A binder for this site on the LexA repressor from Verrucomicrobiota faced a chemically mixed surface. Short strands and loops placed hydrophobic side chains beside charged ones, and a small protein had to cover the former without burying the latter unpartnered. All structures and binding outcomes described here came from computation, and none was measured.

Target sequence: MRILHFIESYLQRHRRPPTVREIQHGCGFRSPRAVSYQLERLEAMGSISRQKNSRGILLQKQVEEGFPIPFFPAIPAGPPILMQEPDAGSVRLTPESLGIADRSACFAVRVRGSSMVGAGILDGDLALIEKRPFQEGQIVAALIDGECTLKRLVLDPADGFVLRSENPAFADLRPVRDLTIQGVLVAVVRKVI

Starting minibinder, 63 residues: MEMESITAKDGVATFIGVRKSPDGDPDDDEYLEYTADATGMTPEDFNAAFKEALALMKELDAQ

Structure prediction before any mutation:
Amino acid sequence: MRILHFIESYLQRHRRPPTVREIQHGCGFRSPRAVSYQLERLEAMGSISRQKNSRGILLQKQVEEGFPIPFFPAIPAGPPILMQEPDAGSVRLTPESLGIADRSACFAVRVRGSSMVGAGILDGDLALIEKRPFQEGQIVAALIDGECTLKRLVLDPADGFVLRSENPAFADLRPVRDLTIQGVLVAVVRKVI
Amino acid sequence: MEMESITAKDGVATFIGVRKSPDGDPDDDEYLEYTADATGMTPEDFNAAFKEALALMKELDAQ
């Protein structure tokens, strides 16, 4: 069995790349070193690329096609992973451009309006959100008193935690009843041509 | 330790902090939960609770 076909089949069944040990056993190699040698050759040929972890193999096809991220027309009210309904759909993204720490914790939303134009985020942009720990100064997807929006987390010494639009025409929001931070904006995708 | 979750609902404000493990295994992550009574909470009260949660996270980091 060719290594490349094994990797493709494994990805299809398991939705993650195989380890060197799994390739060794699946393809009948006598040692992990023999597998690593073949992987080096495949990488040199451009058929795969490798990252620094035990499941870091990426097929060139996978890089070109990207990976699916659940798509929502608006920021979801609950956990995005639990909202995998048929009408939610998905988008496919290339991994090398995104800097995403956890692909399984990501979702995409369409930006509506102009509240974030000062941060270079325009109406119609695809905003990529990752559920991960956040800090002041980051842009977050927030559900505030029933409204879903992108805002910058700001700590105001006098008034405390504030959710700020990046547009002077919009007032700051201060949560008073209901707040859920859905995740951190990690990328914006815009088709300009 | 970083803030992972901020929720305010039904009169309860909940702040969850996390310290990610160096090896990236989520089973080894450390969590802190701080809750506060949010009934009738003003923005100033929410900020005070937020600052208290941050202070507790910083104190636990020092241990």

The starting design had no reliably modelled position on the target. Each trial mutated the binder and compared the result with the parent, the best design up to that point.

## Trial 1: positions 2, 3, 4 and 41

For glutamate 2 to aspartate, methionine 3 to threonine, glutamate 4 to valine and methionine 41 to leucine together, the predicted verdict was unfavorable. Position 41 lay in a loop and the others in the first strand. Neither design docked convincingly, so contacts could not explain the decline.

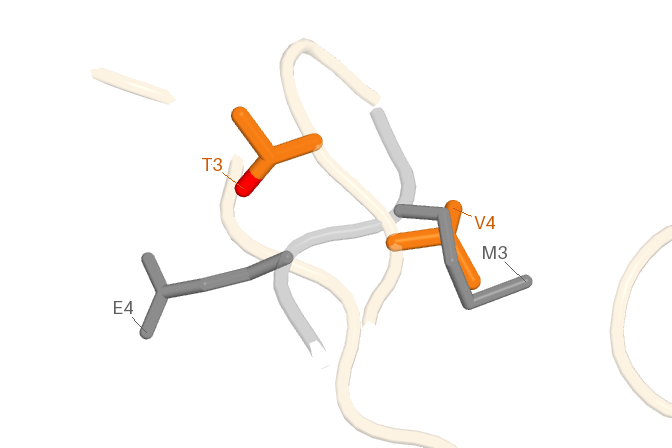
Methionine 3 to threonine and glutamate 4 to valine are shown with old side chains gray and new ones orange; target residues, blue in the close-ups, are too distant to appear here. Each close-up shows one of several predicted models, with close polar atoms joined by dashes; only those that persist from model to model count as bonds in the text.

## Trial 2: position 2

Glutamate 2 to leucine gave a binder predicted to be about as tight as the parent. Trading a charge for a hydrophobic group at the start of the first strand left the placement uncertain, and the parent stood.

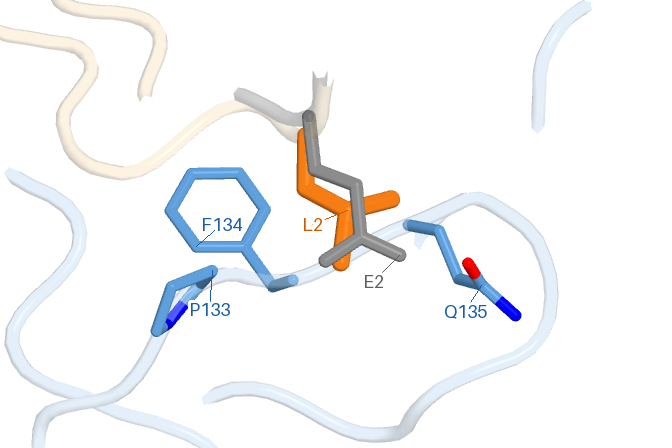
Glutamate 2 to leucine is shown with target Pro133, Phe134 and Gln135.

## Trial 3: position 45

Aspartate 45 to glutamine brought no appreciable change in predicted binding. Removing this negative charge from the helix produced no defined complex either, and the mutation was dropped.

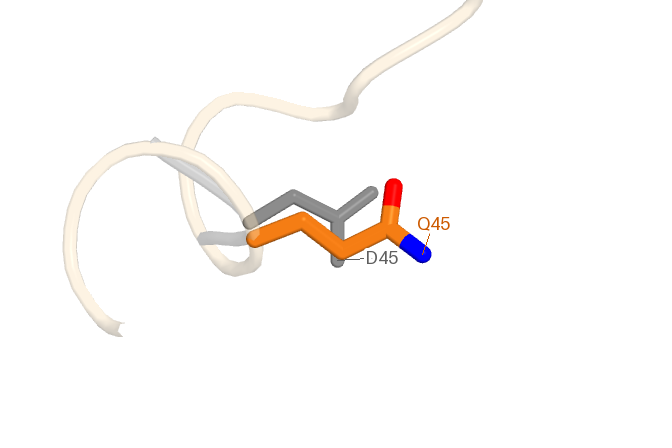
Aspartate 45 to glutamine is shown, with no target residue within range.

## Trial 4: positions 3 and 28

The variant with methionine 3 to phenylalanine and aspartate 28 to tyrosine was predicted to bind far better, and became the parent. A defined complex now appeared. In the first strand, Phe3 lay against target Phe134 and formed a backbone-to-backbone hydrogen bond with it, whereas Tyr28, in a loop, made no lasting contact. An aromatic ring could plausibly have steadied the strand beside the target's own ring, although the mutations were not tested separately.

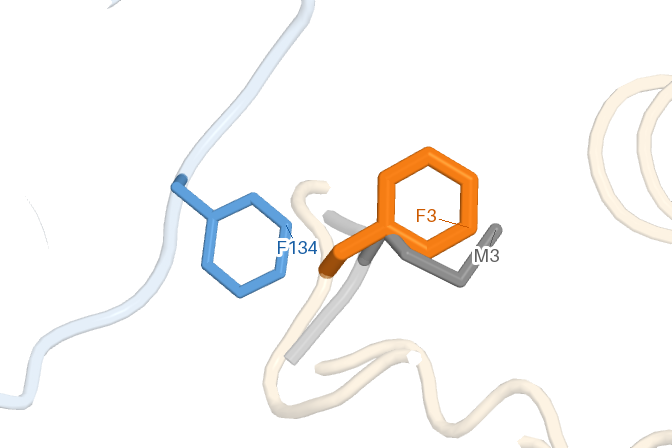
Methionine 3 to phenylalanine is shown with target Phe134.

## Trial 5: positions 2 and 6

With glutamate 2 to isoleucine and isoleucine 6 to valine, predicted affinity decreased. Ile2 rested on target Pro133 as the glutamate had. Val6 kept its predecessor's contact with target Phe134 and backbone hydrogen bond to Ile181, and also touched Phe161. In the helix, Phe50 gained contact with target Gly160, but Asn47 lost both its contact there and its hydrogen bond to the target's Phe161 backbone. The smaller valine may have altered how strand and helix sat together, and the pair was discarded.

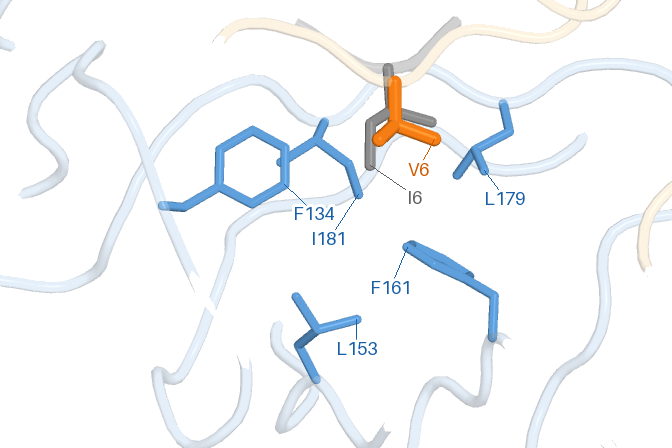
Isoleucine 6 to valine is shown with target Phe134, Leu153, Phe161, Leu179 and Ile181.

## Trial 6: positions 10, 46, 47 and 54

The computed verdict on aspartate 10 to histidine, phenylalanine 46 to glutamate, asparagine 47 to lysine and leucine 54 to tryptophan was strongly unfavorable. The complex was no longer well defined. In the parent's helix, Phe46 had covered target Phe161, Pro175 and Leu179, and Asn47 had touched Gly160 and hydrogen bonded to the Phe161 backbone. Leu54 and the loop residue Asp10 had only grazed target Leu155 and Asp178, respectively. A carboxylate facing a hydrophobic patch was a likely liability, as was losing the asparagine's hydrogen bond, but neither was isolated.

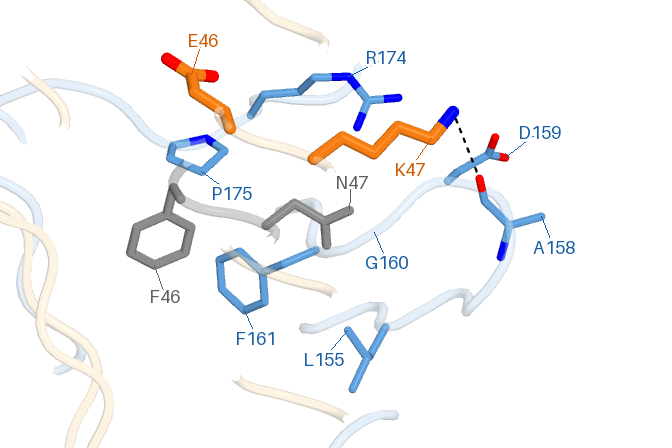
Asparagine 47 to lysine and phenylalanine 46 to glutamate are shown near target Gly160, Phe161, Arg174 and Pro175.

## Trial 7: positions 3 and 7

Phenylalanine 3 to tyrosine with threonine 7 to phenylalanine yielded a binder predicted to be much looser than the parent. No reliable placement survived. Phe3 had packed and hydrogen bonded with target Phe134, while Thr7, further along the strand, had brushed target Leu179 and Thr180. Either the added hydroxyl or the bulky new ring might have obstructed the strand's approach.

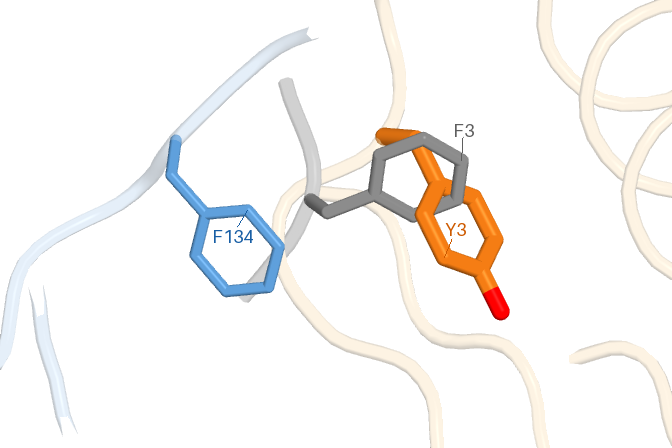
Phenylalanine 3 to tyrosine is shown with target Phe134, superposed on the parent's complex.

## Trial 8: positions 9 and 43

Lysine 9 to tyrosine with proline 43 to serine was a large predicted regression. The binder again lost its defined position. Lys9, in the first strand, had lightly touched target Arg177 and Asp178, and Pro43, early in the helix, had leaned on target Arg174. Serine offered less nonpolar surface and rigidity than proline, and tyrosine removed a positive charge near an aspartate; either could have mattered.

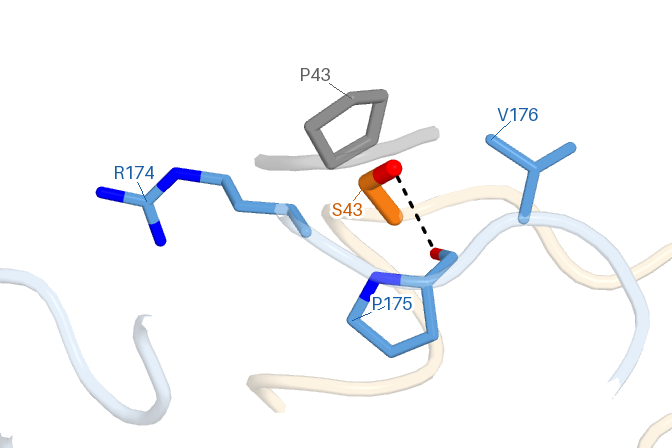
Proline 43 to serine is shown with target Arg174, Pro175 and Val176.

## Trial 9: position 2

The glutamate 2 to glutamine variant was judged roughly equivalent in predicted binding and was not kept. Gln2 preserved the contact with target Pro133 and added a hydrogen bond to target Gln135. That bond probably had to compete with water, which would leave little net benefit.

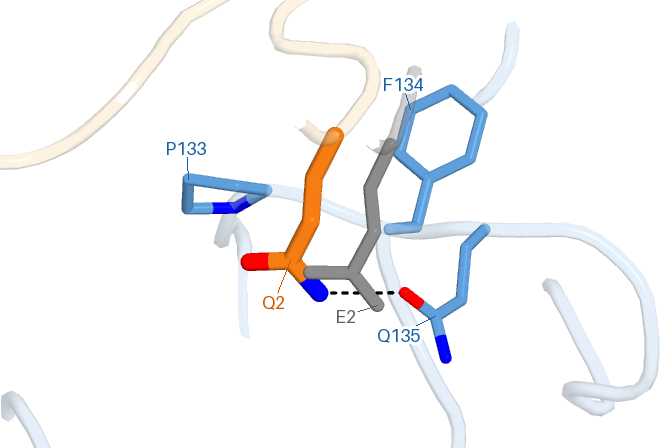
Glutamate 2 to glutamine is shown with target Pro133, Phe134 and Gln135.

## Trial 10: position 9

After lysine 9 to proline, predicted affinity fell sharply. The lysine had made only glancing contact with target Arg177 and Asp178, yet the variant could not be placed reliably. Proline lacks an amide hydrogen and restricts the backbone, so it may have distorted the strand beside Ala8, which hydrogen bonded to the backbone of target Leu179. Loss of the charge, shared with the earlier tyrosine, was another possibility.

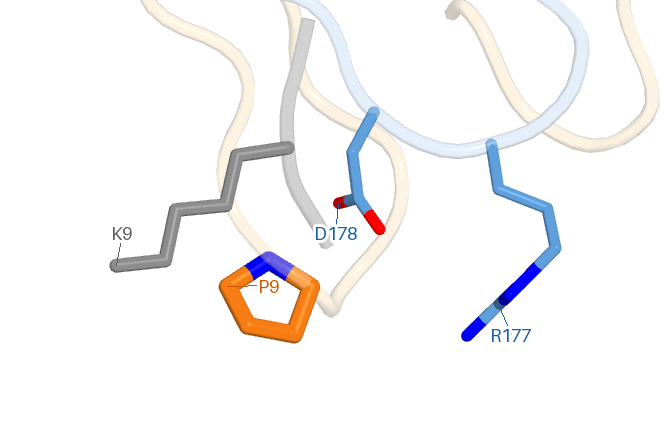
Lysine 9 to proline is shown with target Arg177 and Asp178, superposed on the parent's complex.

## Trial 11: positions 3 and 4

For phenylalanine 3 to valine with glutamate 4 to phenylalanine, the prediction was strongly unfavorable. The docking became uncertain. Phe3 had engaged target Phe134 closely, whereas Glu4 had merely skimmed target Lys131, Pro133 and Phe134. Neighboring side chains point to opposite faces of a strand, so a ring at position 4 probably could not replace the one removed from position 3.

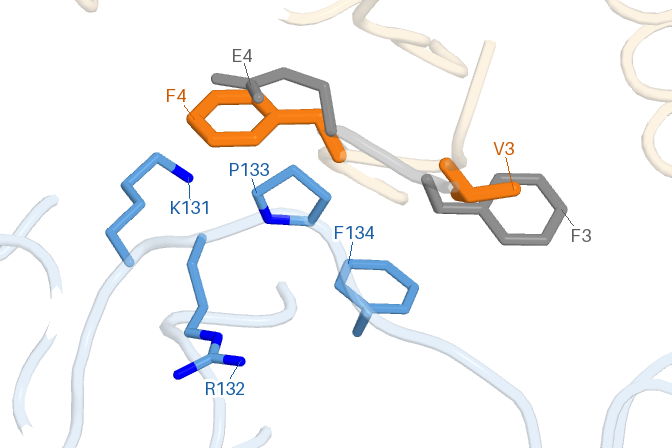
Glutamate 4 to phenylalanine and phenylalanine 3 to valine are shown with target Lys131, Arg132, Pro133 and Phe134.

## Trial 12: position 2

Glutamate 2 to aspartate left the binder about as tight as the parent in the model. The shorter acid still met target Pro133, and now touched and hydrogen bonded to target Gln135. As with glutamine, the added polar contact brought no evident gain, and the parent was retained.

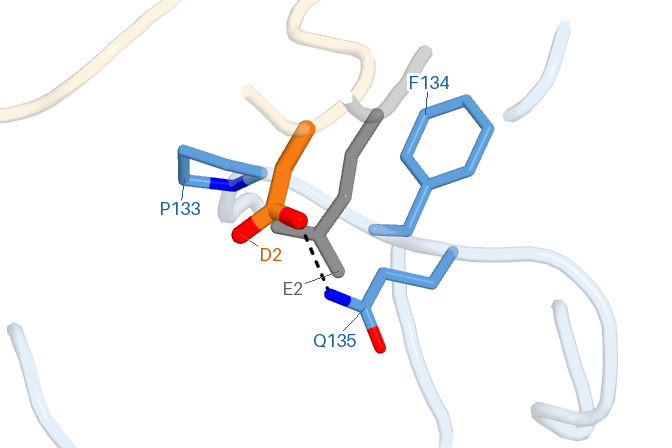
Glutamate 2 to aspartate is shown with target Pro133, Phe134 and Gln135.

## Trial 13: position 50

Phenylalanine 50 to alanine was a predicted improvement and was carried forward. The helix's phenylalanine had pressed on target Leu155 and Phe161, which alanine scarcely reached. Other binder residues, however, gained contacts: Phe3 with target Leu155, Ile6 with Phe161 and Lys51 with Gly160. The ring had apparently acted as a spacer, and removing it may have let strand and helix settle closer to the target.

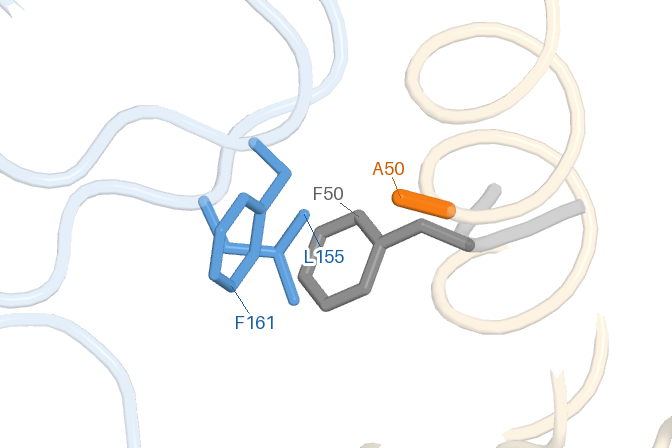
Phenylalanine 50 to alanine is shown with target Leu155 and Phe161.

## Trial 14: positions 2 and 51

The variant with glutamate 2 to threonine and lysine 51 to histidine was predicted to bind far worse. Thr2 stayed on target Pro133 and hydrogen bonded to Gln135, much like the earlier neutral substitutions, which cast suspicion on position 51. There, lysine had lain along target Pro157 and Gly160 and hydrogen bonded to the Ala158 backbone, but histidine kept only the Gly160 contact. Binder Leu54 also left target Asp156 and Pro157, and Met41 left target Arg177. Histidine probably lacked the reach and flexibility to hold this loop.

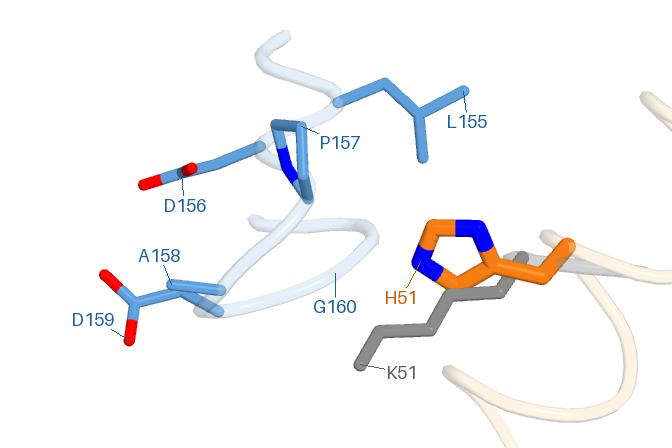
Lysine 51 to histidine is shown with the target segment from Leu155 to Gly160.

## Trial 15: position 36

Alanine 36 to valine caused a large drop in predicted affinity. Neither residue, in the third strand, made persistent contact with the target. Binder Asn47 and Ala50 gained contact with target Phe161, while Phe3 lost Leu155 and Met41 lost Val176 and Arg177. The effect was presumably indirect, and these shifts did not clearly explain its size.

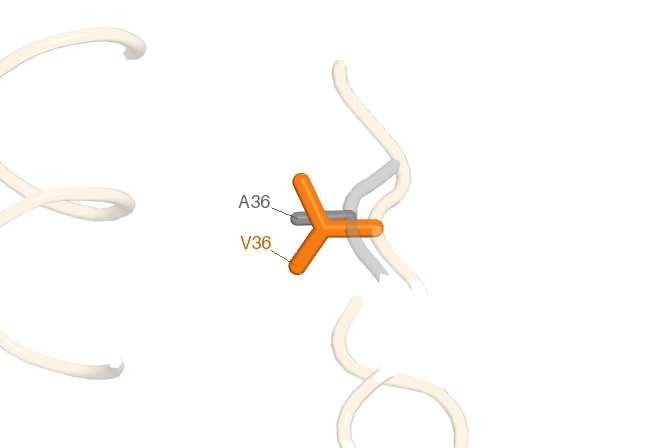
Alanine 36 to valine is shown, with no target residue close enough to draw.

## Trial 16: positions 2 and 8

The predicted verdict on glutamate 2 to leucine with alanine 8 to leucine was favorable, and this variant became the parent. Ala8 had touched target Asp178 and Leu179. Leu8 extended across the target from Pro175 to Leu179 and kept the backbone hydrogen bond to Leu179, while Leu2 added target Gln135 to its Pro133 contact. Binder Asn47 reached target Arg174 and Ala50 reached Phe161, though Met41 lost Val176. Broader nonpolar coverage by Leu8 was the likelier cause, but it was never tested alone.

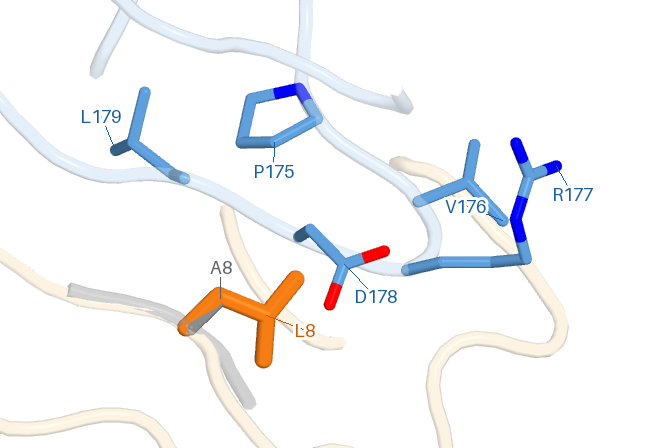
Alanine 8 to leucine is shown with target Pro175, Val176, Arg177, Asp178 and Leu179.

## Trial 17: positions 26, 29, 36 and 54

Proline 26 to aspartate, aspartate 29 to asparagine, alanine 36 to valine and leucine 54 to arginine together gave a binder predicted to be tighter, and all were carried forward. Loop positions 26 and 29 and strand position 36 stayed off the interface. In the helix, Leu54 had touched target Leu155, Asp156 and Pro157; Arg54 kept the Leu155 contact and formed a salt bridge with target Glu136. Binder Leu2 gained target Phe134, and Lys20 gained Pro133. Binder Asn47 exchanged packing on target Arg174 for a hydrogen bond to it and lost one to the Asp159 backbone, while Pro43 left target Val176.

Arginine's aliphatic stem and charged tip suited this boundary between nonpolar and acidic surface, though its contribution was not isolated. Val36, costly alone in an earlier parent, was accommodated in this combination.

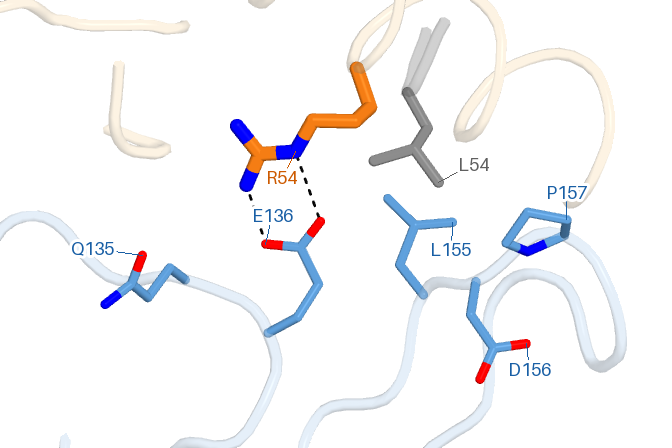
Leucine 54 to arginine is shown with target Gln135, Glu136, Leu155, Asp156 and Pro157.

## Trial 18: positions 2, 6, 20 and 46

Leucine 2 to glutamine, isoleucine 6 to methionine, lysine 20 to glutamine and phenylalanine 46 to glutamate amounted to a large predicted regression. Gln2 kept target Pro133 but lost Phe134 and Gln135, and Gln20, in a loop, loosened its contact with Pro133. Met6 added target Leu153 and Leu179 to Phe134 and Phe161. Glu46 formed a salt bridge with target Arg174 but abandoned Phe161, Pro175 and Leu179.

Elsewhere, binder Asn47 lost its hydrogen bonds to target Phe161 and Arg174, Phe3 moved from target Leu155 to Phe161, and Asp26 hydrogen bonded to target Ser54. As in trial 6, uncovering the hydrophobic patch beneath Phe46 was a plausible cause, and the new contacts did not compensate.

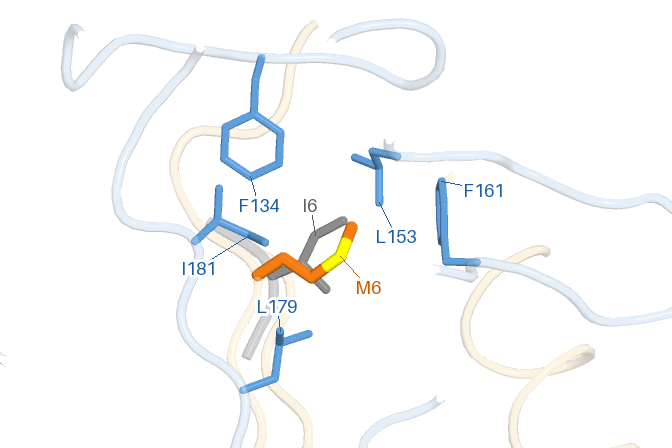
Isoleucine 6 to methionine is shown with target Phe134, Leu153, Phe161, Leu179 and Ile181.

## The resulting design

The best design came from trial 17 and included the mutations of trials 4, 13 and 16. It was predicted to bind far better than the starting design, through a confidently modelled interface.

Final sequence: MLFESITLKDGVATFIGVRKSPDGDDDYNEYLEYTVDATGMTPEDFNAAAKEARALMKELDAQ

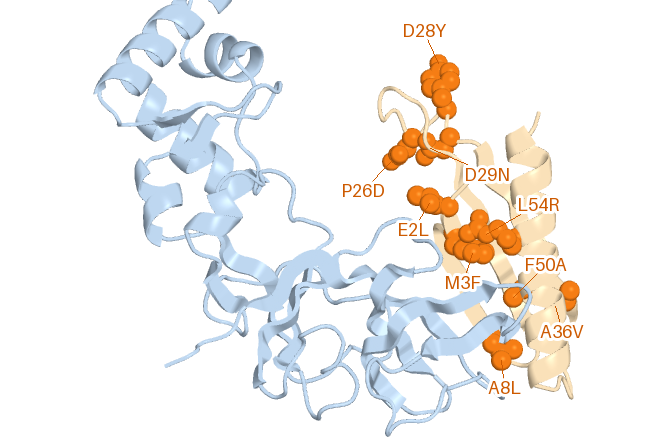
The final complex is shown with the target pale blue, the binder pale orange and side chains that differ from the start as orange spheres.

The predictions favored a first strand secured by backbone hydrogen bonds and hydrophobic side chains, with Phe3 on target Phe134, Ile6 against Phe134 and Phe161, and Leu8 along Pro175 to Leu179. Position 2 tolerated several side chains and, with Val18 and Lys20, bordered target Pro133.

On the helix, they favored an aromatic residue at 46 over target Phe161, Pro175 and Leu179, and a small one at 50. Around these lay Pro43 against target Arg174, Asn47 hydrogen bonding to Arg174 and the Phe161 backbone, a long Lys51 reaching the Pro157 loop, and Arg54 pairing with Glu136.

The predictions disfavored proline at 9, bulk at 50 and, in the earlier background, valine at 36 alone. With less certainty, because the mutations came in groups, they argued against replacing Phe3, shortening Ile6 or Lys51, and giving up hydrophobic cover at 46 for a charge.